# Supplementary note: substitutions in a nanobody directed at a gamma-glutamylcyclotransferase family protein from Gloeobacter

The site considered here poses a mixed chemical problem. Acidic residues of the target (Asp88 and Glu89 on a helix, Glu47 in a loop) lie near a basic one, Arg49, on a strand. Among them are apolar or aromatic surfaces: Val46, Tyr50, Leu91, Ala112, Ala115 and Tyr116. A binder must pair its charges correctly and still cover the greasy patches. The target was a gamma-glutamylcyclotransferase family protein from Gloeobacter, and the sequence used may be one domain of it.

Target sequence: MLFFWHAVDYLFVYGTLRRGEGNHPLLTGRTTFAGPASCHGFLYTVEDRYPVLRLDKSGPAVVGELYCPIDAARSQLFANLDRLEGVDEGLYQPEVLEQSSGSWLVYTAGPALVAYCQPENRIVGEDWCRYRIERSRLGQD

The binder was a nanobody of 113 residues, numbered sequentially along the chain.

Starting nanobody: QVQLQESGGGLVQPGGSLRLSCAASGTLADLLVLGWYRQAPGKERELVASILGNGTTHYAESVEGRFTISRDNVKNTLYLQMNSLKPEDTAMYYCRDRESDSWGQGTQVTVSS

In the starting design, Arg96 and Arg98 of CDR3 both formed salt bridges with target Glu89, while Glu99 paired with target Arg49. Leu52 and Thr56 of CDR2 covered Ala112 and its neighbours, and Leu32 of CDR1 lay against the strand carrying Arg49. All structures and binding effects described here come from computation; none was measured. Each variant was compared with the baseline, meaning the best design up to that point.

1. The first variant combined Thr56Val + Arg98Phe + Glu99Asp, and predicted affinity fell sharply. The baseline was retained. In it, Thr56 (CDR2) touched target Ala112 and Ala115, Arg98 (CDR3) paired with Glu89 and hydrogen-bonded through its side chain to the backbone of Arg83 and Leu84, and Glu99 (CDR3) paired with Arg49. The variant could not be placed reliably on the target, so its own contacts are unknown, and the old ones do not show which substitution was responsible.

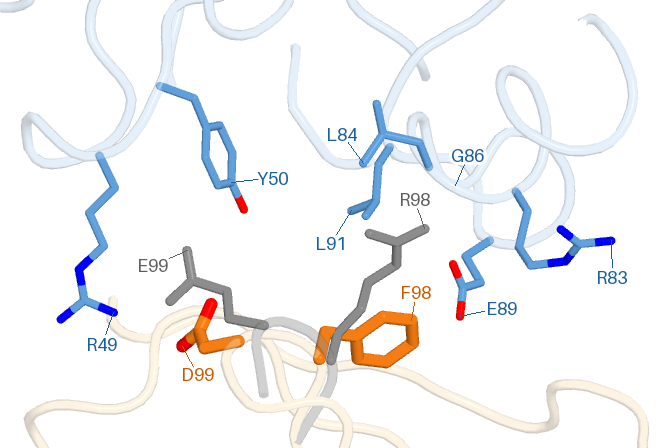
Close-up of Arg98Phe + Glu99Asp, laid onto the earlier design's pose, with the old side chains gray, the new ones orange and target residues, including Arg49, Glu89 and Leu91, blue. The close-ups each come from a single predicted structure, whose polar contacts are dashed; only those that persist from model to model count as bonds in the text.

2. Ser50Asp + Leu52Ile, both in CDR2, came next. Predicted affinity fell sharply again, and the baseline stood. Ser50 had made only marginal contact with target Glu89, whereas Leu52 had rested on Ala112 and Tyr116. No dependable pose was obtained for the pair. An aspartate facing Glu89 would probably be repelled by its like charge, although the effect of Leu52Ile was not separated.

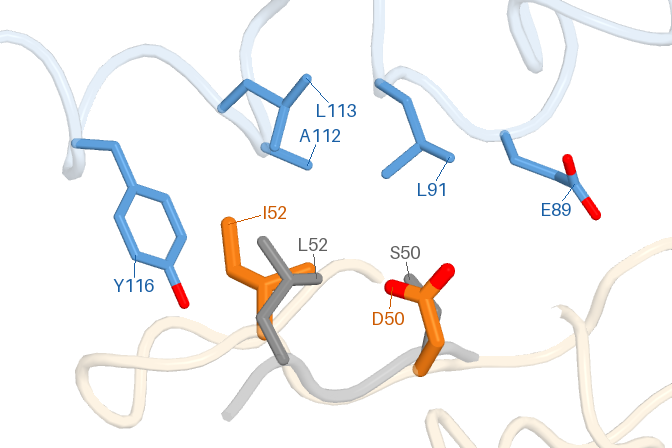
Close-up of Ser50Asp + Leu52Ile, laid onto the earlier design's pose, with target residues Glu89, Ala112 and Tyr116 among those drawn.

3. The third variant carried Leu31Ile in CDR1 + Asn54Phe in CDR2. It too showed a large fall in predicted affinity and was not adopted. Leu31 had no steady contact with the target. Asn54 had lain against target Tyr116 and hydrogen-bonded to it through the binder's backbone. The variant's placement was uncertain; the bulk of phenylalanine may have been hard to fit at position 54, but the pair was not tested apart.

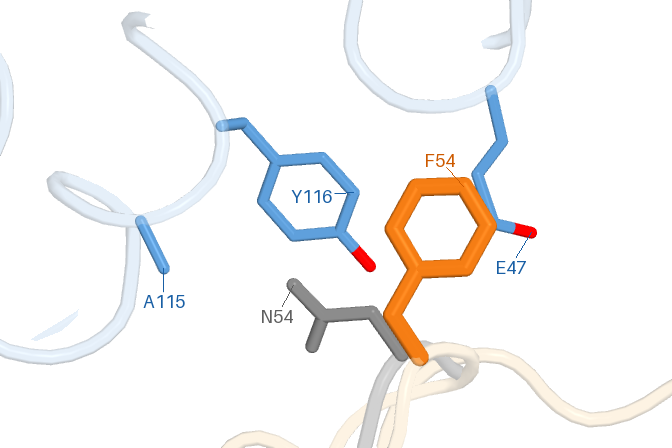
Close-up of Asn54Phe, with target residues Glu47, Ala115 and Tyr116 drawn.

4. With Leu52Met + Thr56Ile + Glu99Ile, predicted affinity dropped steeply, leaving the baseline unchanged. The first two substitutions replaced CDR2 side chains that covered Ala112 together with Tyr116 or Ala115. The third removed the CDR3 carboxylate paired with target Arg49. The modelled complex was no longer trustworthy. Loss of that charge pair is a likely contributor, since isoleucine cannot replace it, but the three changes came together.

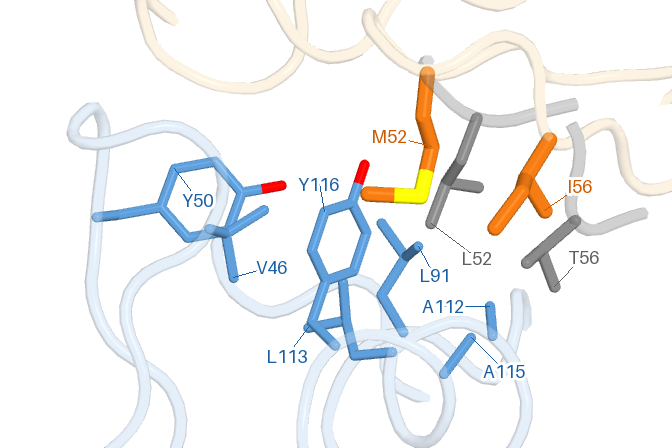
Close-up of Leu52Met + Thr56Ile, with target residues Leu91, Ala112, Ala115 and Tyr116 among those drawn.

5. Leu52Arg + Arg98Lys gave another large fall in predicted affinity, so the baseline was kept. Leu52 had sat on Ala112 and Tyr116 of the target, and Arg98 had held Glu89 while also reaching the backbone of Arg83 and Leu84. The model found no settled arrangement for the variant. Lysine preserves the positive charge at 98, so the burden may lie more with a charged arginine facing Ala112, though this remains unresolved.

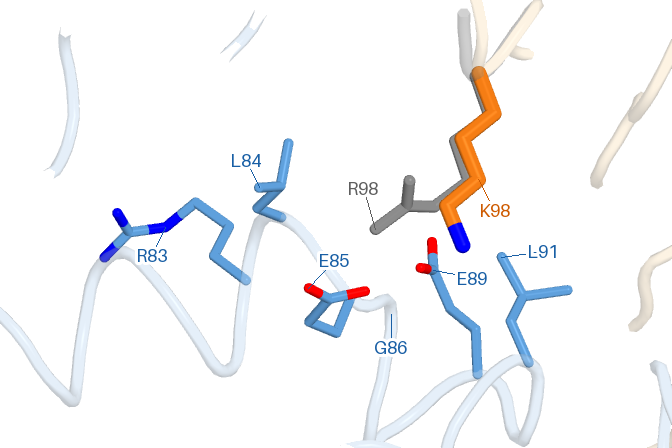
Close-up of Arg98Lys, laid onto the earlier design's pose, with target residues Arg83, Leu84, Glu89 and Leu91 among those drawn.

6. The next variant joined Leu28Phe in CDR1, Asn54Leu in CDR2 and Arg98Phe in CDR3. Predicted affinity rose greatly, and this variant became the baseline. Phe98 gave up the salt bridge to Glu89 and the hydrogen bonds to Arg83 and Leu84, but lay against target Gly86, Glu89 and Leu91. Leu54 lost the backbone hydrogen bond to Tyr116 and covered Ala115 as well as Tyr116. Position 28 had no steady target contact before or after. Elsewhere, the side chains of Ser50 and Thr56 gained hydrogen bonds to the backbone of Glu89 and Ala112, Leu52 reached Leu91, and Leu32 lost Val46. Apolar cover may have outweighed the lost charge pair, but the gain belongs to the combination; Arg98Phe had also been present in the first, failed variant.

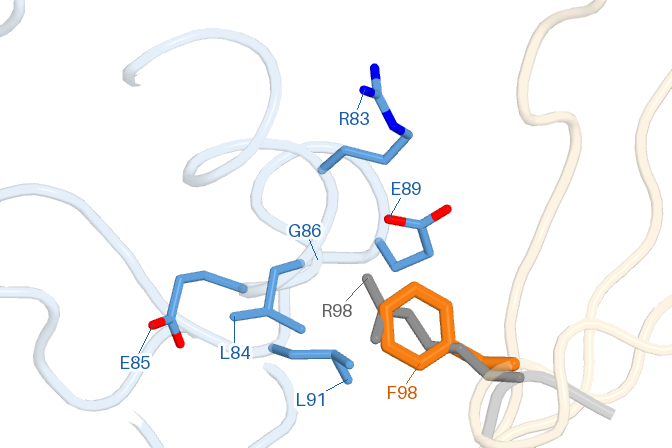
Close-up of Arg98Phe, with target residues Arg83, Gly86, Glu89 and Leu91 among those drawn.

7. Phe98Leu was made alone, and predicted affinity fell sharply; the baseline kept its phenylalanine. That ring had been in contact with target Gly86, Glu89 and Leu91. With leucine, the binding pose became unreliable. Because nothing else changed, the loss can be assigned to position 98, probably because leucine is smaller and lacks an aromatic ring.

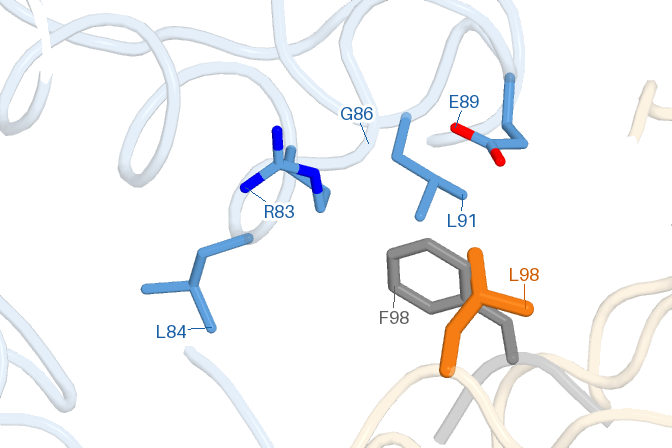
Close-up of Phe98Leu, with target residues Gly86, Glu89 and Leu91 among those drawn.

8. Asp30Gly, a single substitution in CDR1, lowered predicted affinity plainly, though less drastically, and was set aside. The backbone of Asp30 had hydrogen-bonded to target Arg49; Gly30 had only a faint contact with that residue. Glycine also removes a negative charge from beside an arginine, which may explain part of the loss.

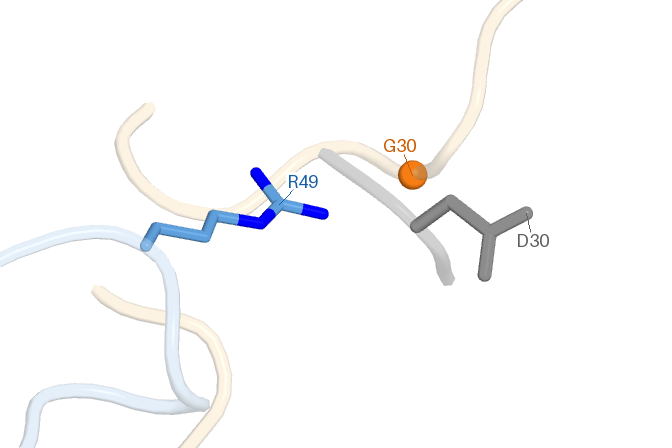
Close-up of Asp30Gly, with target residue Arg49 drawn.

9. Glu99Tyr, again a single substitution, caused a steep fall in predicted affinity, and the baseline was unaltered. Glu99 had formed a salt bridge with target Arg49, and had hydrogen-bonded to and packed against Tyr50. The variant had no pose that could be relied on. Tyrosine has the size to make contacts but not the negative charge, the probable reason it could not substitute here.

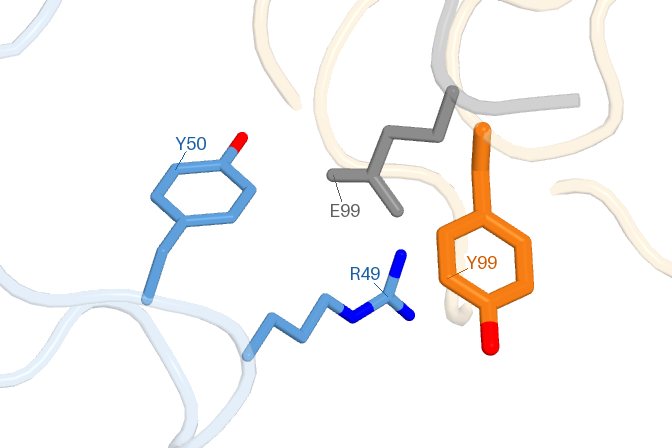
Close-up of Glu99Tyr, laid onto the earlier design's pose, with target residues Arg49 and Tyr50 drawn.

10. In CDR2, Gly53Arg was introduced by itself. Predicted affinity rose, and the variant was carried forward as the baseline. Gly53 had scarcely met target Tyr116, whereas Arg53 formed a salt bridge with Glu47. It also came close to the like-charged Arg49, a probable cost that the new pairing seems to have exceeded. Nearby, Leu52 lost Leu91, and Thr56 exchanged its hydrogen bond to Ala112 for packing against the same residue.

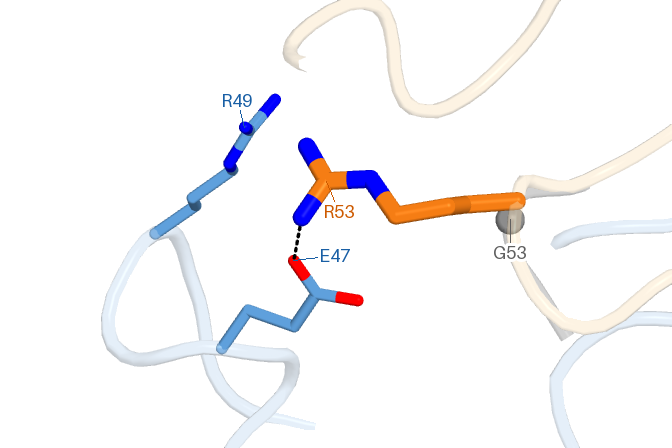
Close-up of Gly53Arg, with target residues Glu47 and Arg49 drawn.

11. Phe98Gln + Glu99Gln altered two neighbouring CDR3 positions, and predicted affinity fell sharply. The baseline therefore retained Phe98, set against Gly86, Glu89 and Leu91, and Glu99, bound to Arg49 and Tyr50. The variant could not be positioned with confidence. Glutamine offers neither an aromatic ring nor a charge, so both sites plausibly suffered, but their shares cannot be divided.

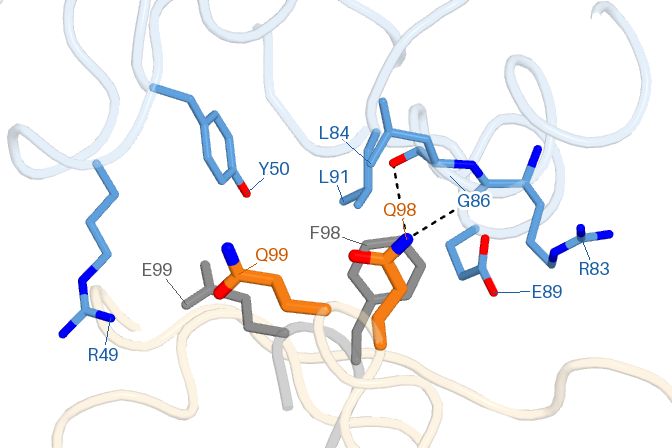
Close-up of Phe98Gln + Glu99Gln, with target residues Arg49, Tyr50, Glu89 and Leu91 among those drawn.

12. Asp30Glu left predicted affinity essentially unchanged, and the baseline kept aspartate. Either residue hydrogen-bonded through its backbone to target Arg49. The two acids carry the same charge, which probably accounts for their near equivalence.

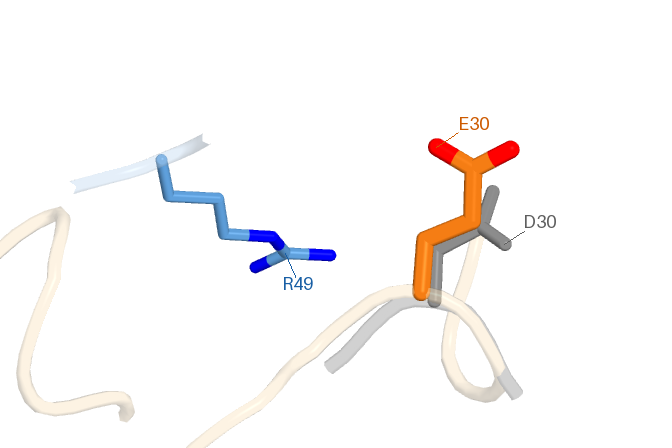
Close-up of Asp30Glu, with target residue Arg49 drawn.

13. For Glu99Asp, predicted affinity was likewise about level with the baseline, which was not replaced. Asp99 preserved the salt bridge to target Arg49 and the hydrogen bond to Tyr50, and its packing moved from Arg49 to Tyr50. Retention of the carboxylate appears to have mattered more than side-chain length.

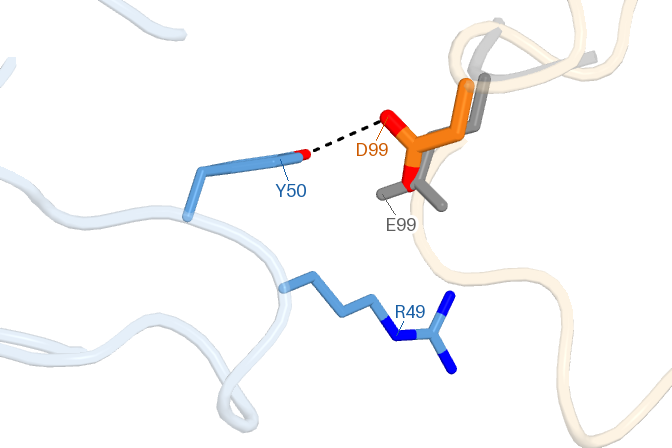
Close-up of Glu99Asp, with target residues Arg49 and Tyr50 drawn.

14. Arg53Gly + His58Leu + Arg96Phe produced a large fall in predicted affinity and was not carried forward. In the baseline, Arg53 paired with target Glu47, Arg96 paired with Glu89, and the His58 side chain hydrogen-bonded to the backbone of Asp88 while touching Glu89 and Gly90. The variant's pose was too uncertain to interpret. Glycine at 53 had been present in an earlier, well-placed baseline, so the loss of polar or charged groups at 58 and 96 is the likelier cause, without a means of choosing between them.

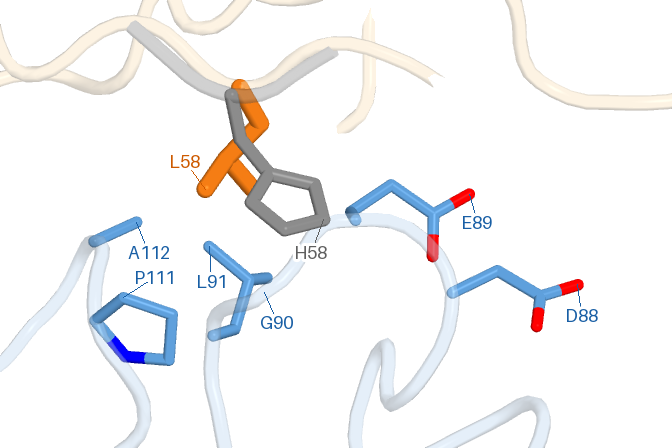
Close-up of His58Leu, laid onto the earlier design's pose, with target residues Asp88, Glu89, Gly90 and Ala112 among those drawn.

15. Leu32Phe in CDR1 + Leu54Ile in CDR2 raised predicted affinity, and the variant became the baseline. Leu32 had touched only Arg49 of the target; Phe32 spread over Val46, Glu47, Arg49 and Tyr116. Ile54 stayed against Tyr116, as Leu54 had. Asp30 exchanged its backbone hydrogen bond for a salt bridge with Arg49, and Glu99 gained packing against Tyr50. The larger aromatic side chain at 32 may explain the wider contact, although the two substitutions were not separated.

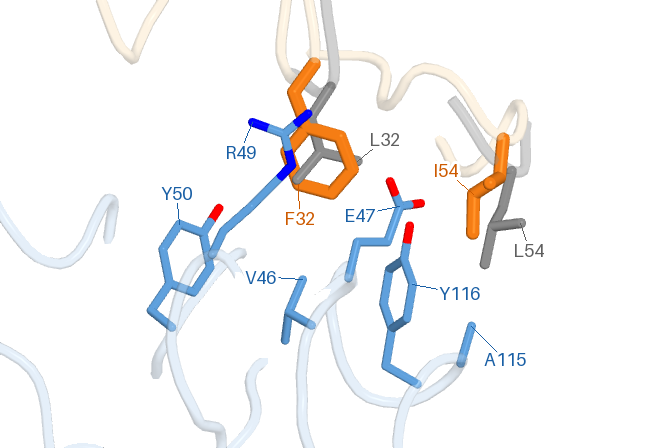
Close-up of Leu32Phe + Leu54Ile, with target residues Val46, Glu47, Arg49 and Tyr116 among those drawn.

16. Ser50Gly + Arg96Phe + Phe98Tyr brought a sharp fall in predicted affinity, and the baseline was left as it was. Ser50 had hydrogen-bonded through its side chain to the backbone of target Glu89, Arg96 had formed a salt bridge with the same residue, and Phe98 had covered Gly86, Glu89 and Leu91. No convincing pose emerged. Glycine and phenylalanine remove the polar groups that met Glu89, a plausible cause, but the part played by tyrosine at 98 is unclear.

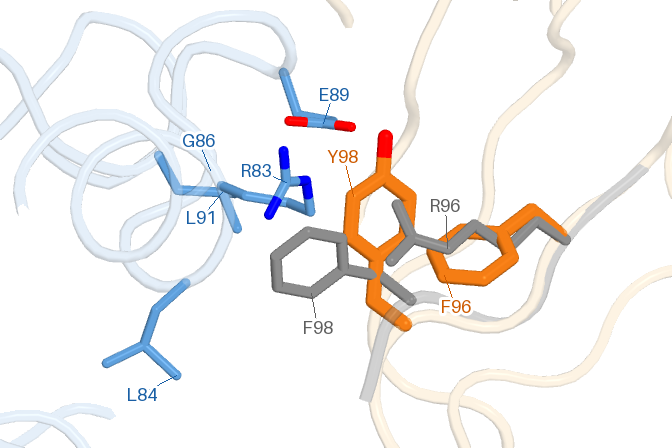
Close-up of Arg96Phe + Phe98Tyr, laid onto the earlier design's pose, with target residues Gly86, Glu89 and Leu91 among those drawn.

The best design was thus the baseline set by Leu32Phe + Leu54Ile. Relative to the start it carried Leu28Phe + Leu32Phe + Gly53Arg + Asn54Ile + Arg98Phe, and its predicted affinity was far higher.

Final nanobody: QVQLQESGGGLVQPGGSLRLSCAASGTFADLFVLGWYRQAPGKERELVASILRIGTTHYAESVEGRFTISRDNVKNTLYLQMNSLKPEDTAMYYCRDFESDSWGQGTQVTVSS

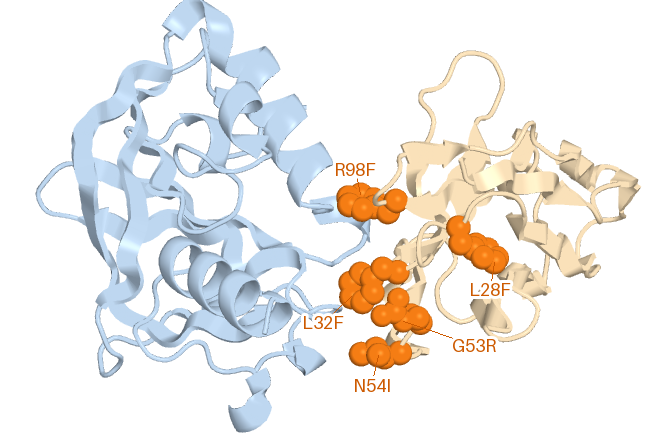
The whole final complex, with the target pale blue, the binder pale orange and the side chains that differ from the start shown as orange spheres.

What this target wants from a binder, as far as the predictions favor anything, is charge pairing around an apolar and aromatic core. The clearest position was 98, where phenylalanine against Gly86, Glu89 and Leu91 was strongly preferred to leucine once the improved loops were in place. At 99 a carboxylate was favored opposite Arg49 and Tyr50: aspartate matched glutamate, whereas tyrosine alone failed. At 30 either acid served beside Arg49, and glycine was worse. Arginine at 53 helped by pairing with Glu47.

Other lessons are less certain because substitutions came together. Phenylalanine at 32 and a leucine or isoleucine at 54 appeared in improved variants, covering the surface around Tyr116. Arg96 opposite Glu89, His58 at the backbone of Asp88, and Ser50 at the backbone of Glu89 are best kept, since every variant that altered them failed, always in company. The same holds for Leu52 and Thr56 near Ala112. The role of Phe28 is unknown, as it made no steady contact.

The predictions therefore advise against removing the negative charge facing Arg49, trimming the ring at 98, or adding an acid beside Glu89.